# A nanobody against the helical surface of an XRE family regulator

A protein surface that mixes hydrocarbon with charged and polar groups poses a double problem. A binder must cover the nonpolar parts closely, yet compensate each polar group that it strips of water. The largely helical site studied here, on an XRE family transcriptional regulator from Brevundimonas, was such a surface.

The target sequence was: MQAFPQLIAGALREEWGESPSARKAVGLITNANERAVRNWFDGRNGPSGENLVRLIQHSDAVLSAVLRASRRDQLLPAVALMRLKASLQMAIDSLDEAFPSR

The starting nanobody (VHH) was: QVQLQESGGGLVQAGGSLRLSCAASGSSIRNAVMGWYRQAPGKQRELVAHSYPNQPPKYADSVKGRFTISRDNAKNTVYLQMNSLKPEDTAVYYCNAIIKRPSGEWAEYWGQGTQVTVSS

This is the structural model for those sequences.
Amino acid sequence: MQAFPQLIAGALREEWGESPSARKAVGLITNANERAVRNWFDGRNGPSGENLVRLIQHSDAVLSAVLRASRRDQLLPAVALMRLKASLQMAIDSLDEAFPSR
Amino acid sequence: QVQLQESGGGLVQAGGSLRLSCAASGSSIRNAVMGWYRQAPGKQRELVAHSYPNQPPKYADSVKGRFTISRDNAKNTVYLQMNSLKPEDTAVYYCNAIIKRPSGEWAEYWGQGTQVTVSS
């Protein structure tokens, strides 16, 4: 299993990418300073437990990484169903945007 | 291409109310960090409010209790309800989004702004 800082960095990059906008989003979600957020993306340091909870609130990738690292893979199908539900809702939103209700 | 369009600005007397809207197109705001900023003449742009998908909103101290940010994911729109307006609230109000592009990459977008003028 990867070291915790590297595990979280991988999940952050999967969820938000590596751009300045990604770091800004994560900083706003966690109320962490720019240097701390940059170190998380670089895999130098891991977030605190409180900040990890905030990241999980906004990222199924972070949640999935933690579940796999915790050997709780039996919960991954539930996460996948929630992701599917979210994707379907986004598709519905896109259709509503293109074809507004009359 | 993600675009943000503000509306609802105008002239209002002190003590009055306005509701600003920011309609997003090109991507869903469901998982976006949305915000309202304002810039008065000769001043730096400042945060007014942030809306998060899964956290309570955050407000600048100067507007707490008077302004309310909200979102309607079905309409892909963010609102700023501004009550008890004061002359010092006079500014151009900008919508901001940190939002996932269709390509999967997160990026930051700004609207063109809408003028709010509060007369005494």

All structures and effects on binding came from computer models of the interface, and none was measured. Residues are numbered sequentially along each chain, not by an antibody scheme. Every mutation was in the nanobody, and each mutant was built on and compared with the current lead, the best design up to that point.

## Contacts around target Leu28, Glu97 and Gln57

Incorporating Val33 to Ile in CDR1 together with Lys58 to Arg in CDR2 was predicted to boost affinity, and this mutant became the current lead. Val33 had rested on target Leu28 alone, whereas isoleucine, one carbon larger, also reached Ala25 and Ile29. Lys58 had only grazed target Asn31; arginine packed against it and hydrogen-bonded to the target's Leu28 backbone. Binder Ser28 also gained contact with target Asp93. Fuller nonpolar coverage and the new hydrogen bond were both plausible contributors, but neither mutation was tested alone.

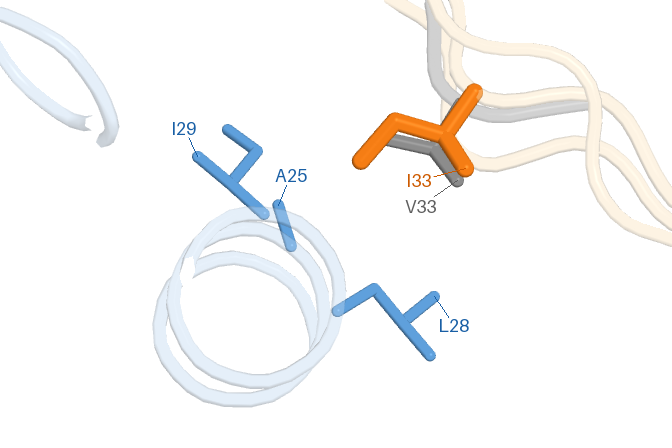
Val33 to Ile beside target Ala25, Leu28 and Ile29, with the old side chain in gray, the new one in orange and target residues in blue. Each close-up shows one of several predicted models, with close polar atoms joined by dashes; the text follows the consensus of the predictions, so the two can differ.

Introduced into this lead, Gly26 to Ser in CDR1 was a neutral change for predicted binding and was not kept. The glycine backbone had hydrogen-bonded to target Glu97, which the serine only brushed. That bond apparently contributed little.

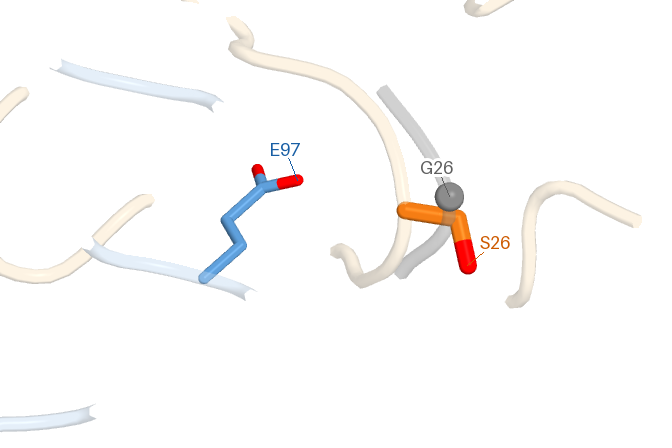
Gly26 to Ser near target Glu97.

Predicted affinity after Asn54 to Gly in CDR2 and Ala107 to Glu in CDR3 was reduced. Asn54 had hydrogen-bonded to the backbone of target Gln57 and packed against Gln57 and His58. Glycine held no stable contact, and neighboring Pro53 lost His58 too, amid other shifts. Residue 107 scarcely met target Ser21 in either form, so the missing asparagine was the likelier cause, though the pairing left this unproven.

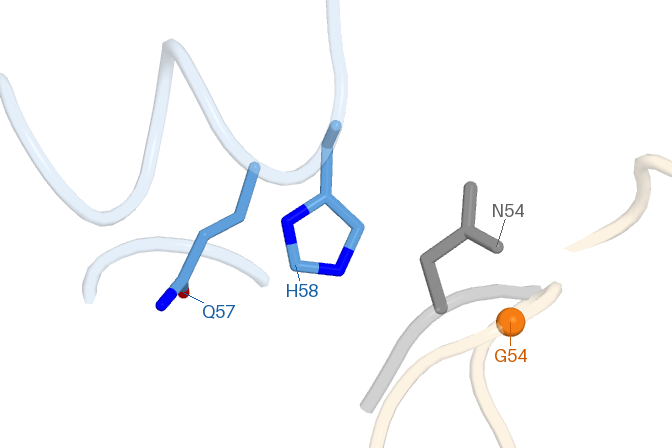
Asn54 to Gly near target Gln57 and His58.

## CDR3 against target Ser21, Lys24 and Ala25

In silico, the affinity of the Glu108 to Ala mutant declined steeply relative to the current lead. Glu108 had packed against target Lys24 and formed a salt bridge with it, while its backbone hydrogen-bonded to target Ser21. With alanine, the complex could not be modelled reliably. Removing the lysine's counter-charge probably took away an anchor for CDR3.

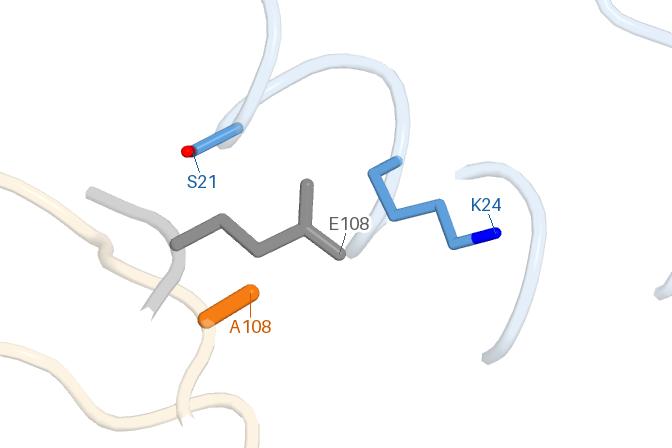
Glu108 to Ala near target Ser21 and Lys24.

Incorporating Ile98 to Arg was predicted to reduce affinity severely. Ile98 had lain against target Lys24 and Ala25, and the mutant yielded no trustworthy binding geometry. A charged group is costly to bury against hydrocarbon, and this one may also have been repelled by Lys24.

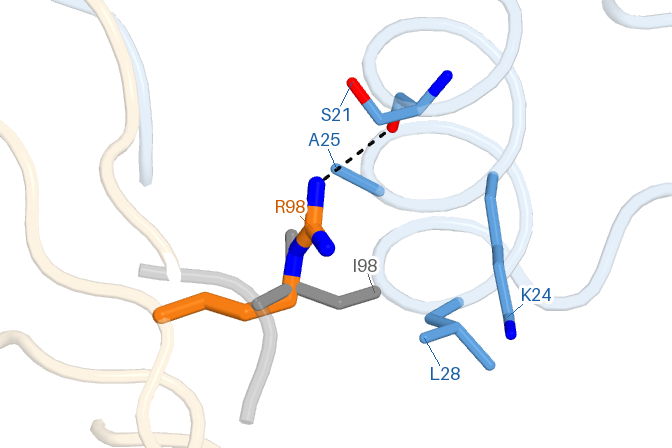
Ile98 to Arg near target Ser21, Lys24, Ala25 and Leu28.

## CDR1 and CDR2 at target Met90 and His58

Together, Arg30 to Phe in CDR1 and Asn54 to Val in CDR2 were a setback for modelled binding. Arg30 had packed on target Gln89 and formed a salt bridge with Asp93; phenylalanine leaned on Met90 instead. Valine still touched target Gln57 and His58 but lacked the amide to bond with the Gln57 backbone. Binder Gly26 and Ser28 lost hydrogen bonds as well. Nonpolar contact seemed a poor substitute for these polar pairings, although the blame could not be divided.

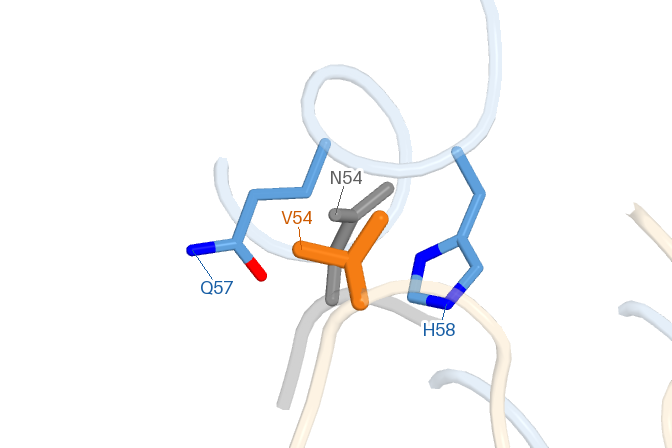
Asn54 to Val against target Gln57 and His58.

Computed affinity improved after Asn31 to Phe in CDR1, and the mutation was carried forward in a new lead. The binder's asparagine had made only glancing contact with target Met90, whereas the ring packed against both Met90 and Ala86. Methionine's flexible, polarizable side chain suits an aromatic partner, and the gain probably came from covering this nonpolar patch without giving up a polar bond.

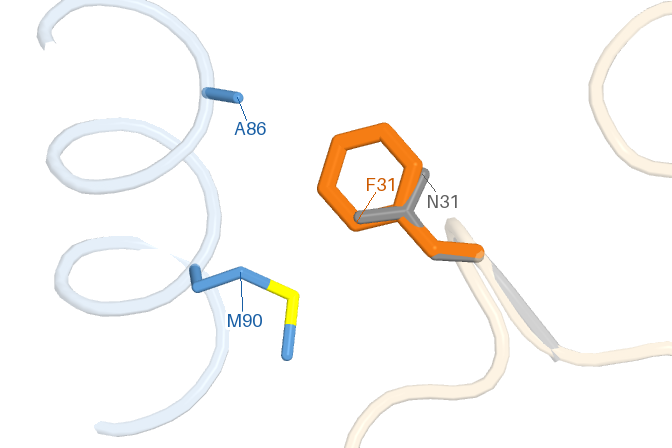
Asn31 to Phe against target Ala86 and Met90.

In silico, the mutant combining Asn54 to Asp with Ala107 to Ser fell below the current lead in affinity. Aspartate has nearly the shape of asparagine but cannot donate a side-chain hydrogen bond to a backbone carbonyl, and it kept no lasting hold on target Gln57 or His58. Other CDR2 contacts loosened, while residue 107 still only skimmed target Ser21. Binder Lys100 gained a salt bridge to target Glu15. The pattern again suggested a role for the amide, without isolating it.

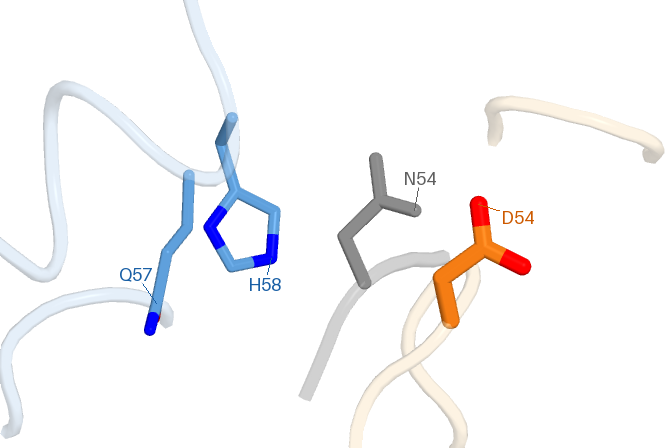
Asn54 to Asp near target Gln57 and His58.

Incorporating Pro53 to Leu in CDR2 was expected to reduce affinity sharply. Leucine packed on target His58 as proline had, but its surroundings changed. Binder Tyr52 left target Leu28 for His58, and Asn54 lost its bond to the target's Gln57 backbone. New hydrogen bonds, from binder Tyr37 to target Lys24 and binder Gln55 to target His58, did not compensate. Proline's constrained backbone probably held the loop in a shape that served its neighbors.

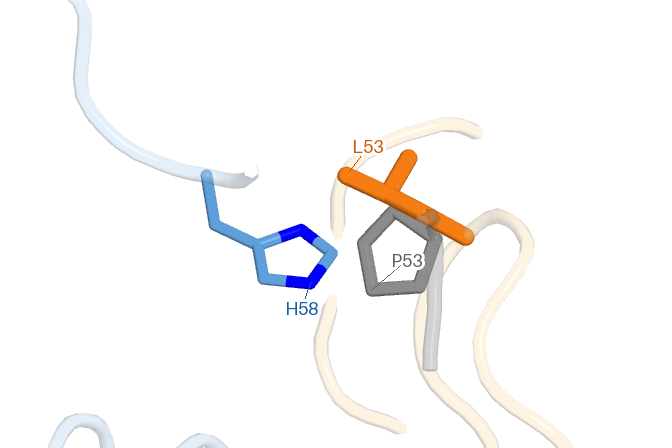
Pro53 to Leu against target His58.

## Position 98 and the CDR1 stretch facing target Asp93

Introduced into CDR3, Ile98 to Leu was neutral for predicted binding, so isoleucine stayed. Leucine preserved the packing on target Lys24 and Ala25 and added Ser21, while binder Lys100 formed a salt bridge and a hydrogen bond with target Glu15. The extra contacts brought no evident benefit. The position seemed to need hydrocarbon of about this size, with some freedom in its branching.

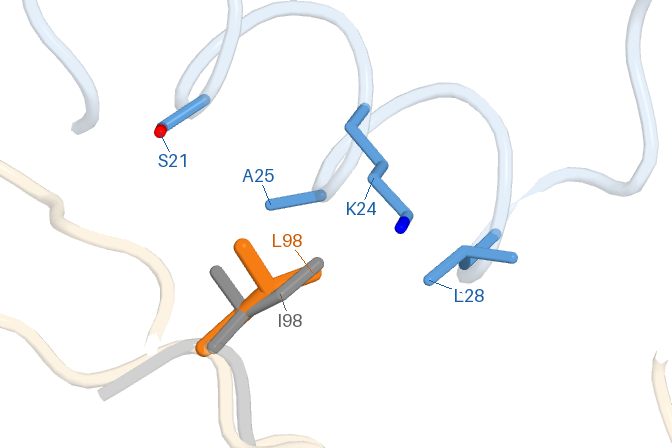
Ile98 to Leu near target Ser21, Lys24, Ala25 and Leu28.

Modelled affinity after Ser28 to Ile and Arg30 to Lys was greatly reduced. Ser28 had touched target Met90 and Asp93 and hydrogen-bonded to the latter; isoleucine found no consistent partner. Lysine retained the positive charge but lost the Asp93 salt bridge and hardly reached target Gln89. Binder Phe31 slipped off target Ala86, and contacts shifted in the other loops. Losing both polar links to Asp93 was a likely cause, but the result could not show whether lysine alone would serve.

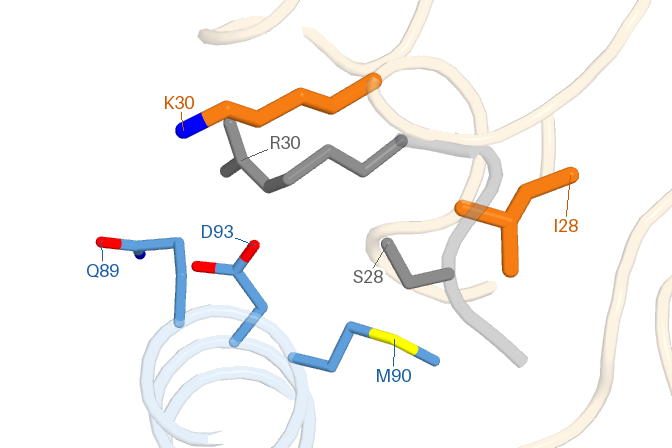
Ser28 to Ile and Arg30 to Lys near target Gln89, Met90 and Asp93.

In silico, the Ser27 to Leu mutant had lower affinity than the current lead. Both side chains were only marginally in touch with target Glu97, so local contacts did not explain the decline. Despite gains by binder Phe31 and Lys100, contacts were lost at Ser28, Pro53 and Glu108, spanning all three loops. The larger residue may have subtly altered how the nanobody sat.

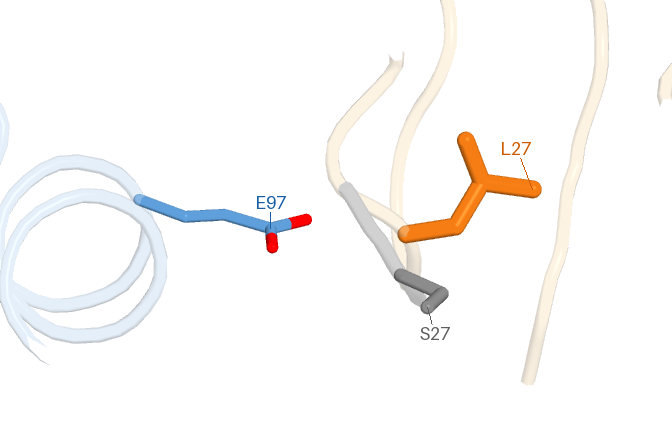
Ser27 to Leu near target Glu97.

Incorporating Ser27 to Gly with Ile98 to Asp was predicted to weaken binding drastically, and no dependable pose emerged. Ser27 had been peripheral, whereas Ile98 had covered target Lys24 and Ala25. Aspartate might seem a natural partner for that lysine, but it would have to shed water beside a nonpolar surface. Given the arginine and leucine results, position 98 probably disfavored charge of either sign, although the glycine may have contributed.

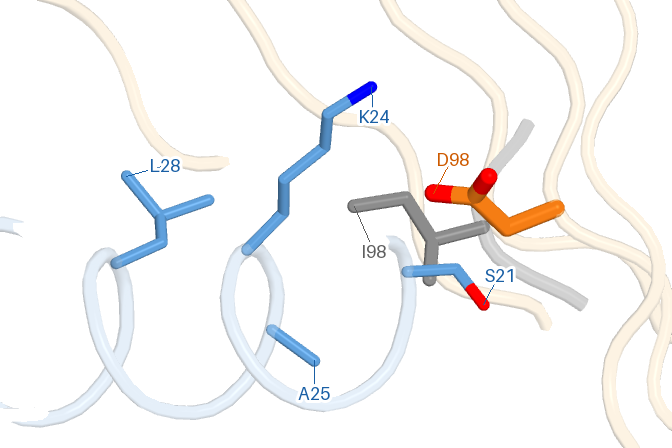
Ile98 to Asp near target Ser21, Lys24, Ala25 and Leu28.

Introduced alone, Ser28 to Leu was a major setback for computed binding. The binder's new leucine pressed on target Asp93 without the serine's hydrogen bond, and contact with Met90 disappeared. Placing hydrocarbon against a carboxylate presumably displaced water while offering nothing in return. Binder Lys100 again paired with target Glu15, without rescuing the mutant.

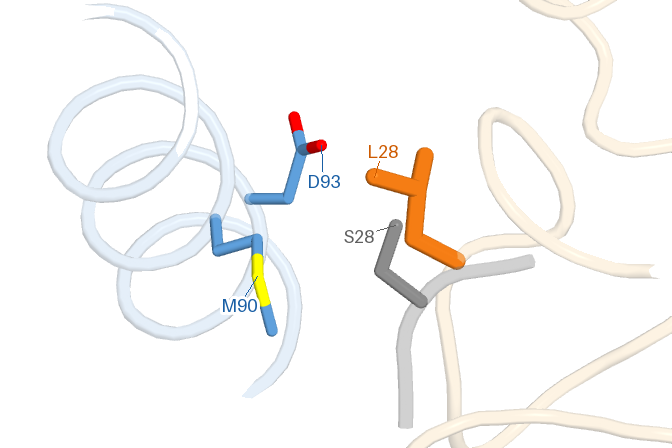
Ser28 to Leu near target Met90 and Asp93.

Predicted affinity after Arg30 to Leu fell a long way. Like phenylalanine earlier, leucine settled on target Met90, giving up the Gln89 contact and the Asp93 salt bridge. Binder Ser28 lost its hydrogen bond to target Asp93, and Gly26 its bond to target Glu97. This single mutation suggested that arginine both paired with the acid and helped position the adjoining part of CDR1.

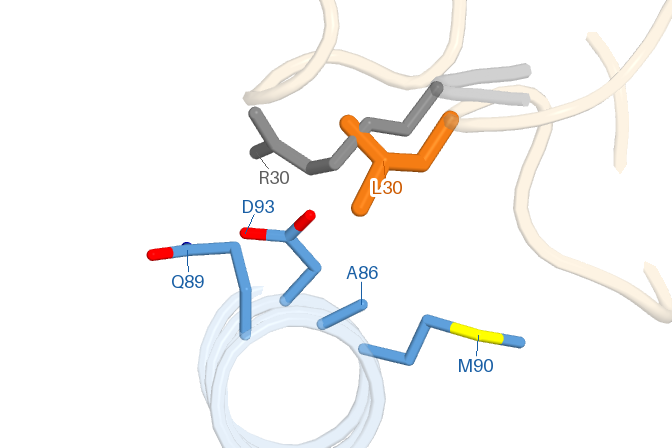
Arg30 to Leu near target Ala86, Gln89, Met90 and Asp93.

## CDR2 between target Leu28, Ile29 and His58

In silico, the affinity of the Tyr52 to Phe mutant improved over the current lead, which it replaced. Tyrosine had packed on target Leu28 and Ile29 and hydrogen-bonded to the Leu28 backbone. Phenylalanine kept the packing and dropped the bond, so the contacts alone did not account for the gain. Possibly the hydroxyl had cost more to remove from water than its bond repaid.

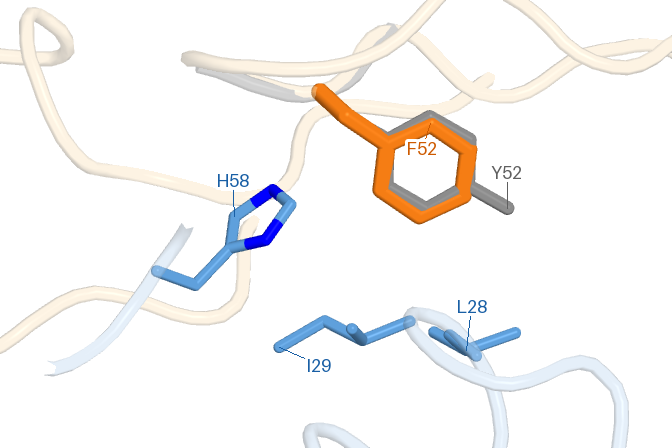
Tyr52 to Phe near target Leu28, Ile29 and His58.

Incorporating Phe52 to Ile was predicted to reduce affinity. Isoleucine retained target Leu28 and Ile29 and added His58, but binder Asn54 and Gln55 lost their packing around target Gln57 and His58. New polar contacts from binder Pro53 and Lys100 did not offset the change. A flat ring seemed to support the loop's fit better than a branched chain.

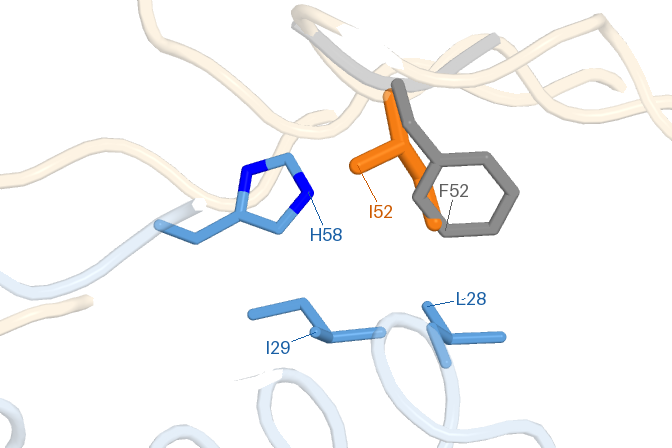
Phe52 to Ile near target Leu28, Ile29 and His58.

Introduced into CDR2, Gln55 to Phe was a setback for expected binding. Glutamine had hydrogen-bonded to the backbone of target Ile29 and packed on His58. The ring did neither and lay against target Arg54 instead. Aromatic rings can pair favorably with arginine, but here that contact apparently fell short of what the glutamine had provided.

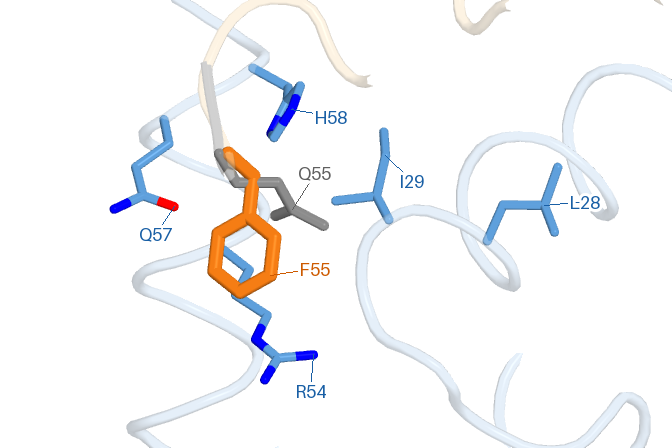
Gln55 to Phe near target Leu28, Ile29, Arg54, Gln57 and His58.

## What this surface asked of a binder

The best design carried Val33 to Ile, Lys58 to Arg, Asn31 to Phe and Tyr52 to Phe. It was predicted to bind far better than the starting nanobody, with a confidently modelled interface.

Its sequence was: QVQLQESGGGLVQAGGSLRLSCAASGSSIRFAIMGWYRQAPGKQRELVAHSFPNQPPRYADSVKGRFTISRDNAKNTVYLQMNSLKPEDTAVYYCNAIIKRPSGEWAEYWGQGTQVTVSS

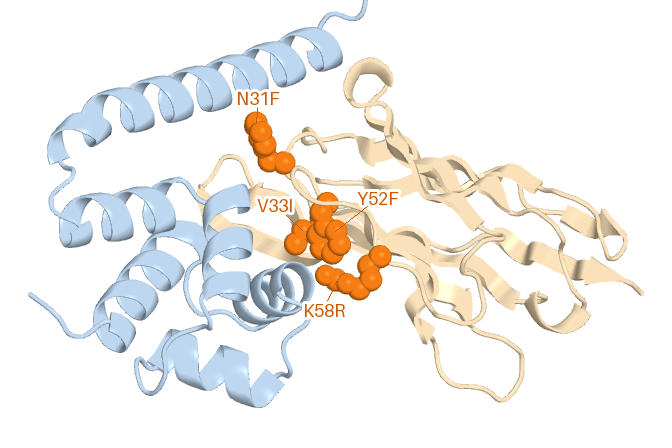
The final complex, with the target in pale blue, the binder in pale orange and side chains that differ from the start as orange spheres.

The predictions favored nonpolar side chains where the target offered hydrocarbon: Phe31 on target Ala86 and Met90, Phe52 on target Leu28 and Ile29, and Ile or Leu at binder position 98 against target Lys24 and Ala25. Ile33 extended this cover and Arg58 bonded to the target backbone, though they were supported only as a pair. Binder His50 on target Leu28 and Trp106 on target Glu15 and Trp16 also contributed contacts but were never varied.

At the polar groups, the predictions favored matched partners: Glu108 for target Lys24, and Arg30 with the small hydroxyl-bearing Ser28 for target Asp93. In CDR2 they favored Pro53, probably for loop shape, and amides that could bond to the target backbone, at Gln55 and, less certainly, Asn54.

The changes to avoid, by these predictions, were charge at binder position 98, hydrocarbon in place of those polar partners, and added bulk at 27 or 53. Extra contacts were not enough in themselves: the salt bridge from binder Lys100 to target Glu15 appeared repeatedly, but never in a mutant that improved predicted binding.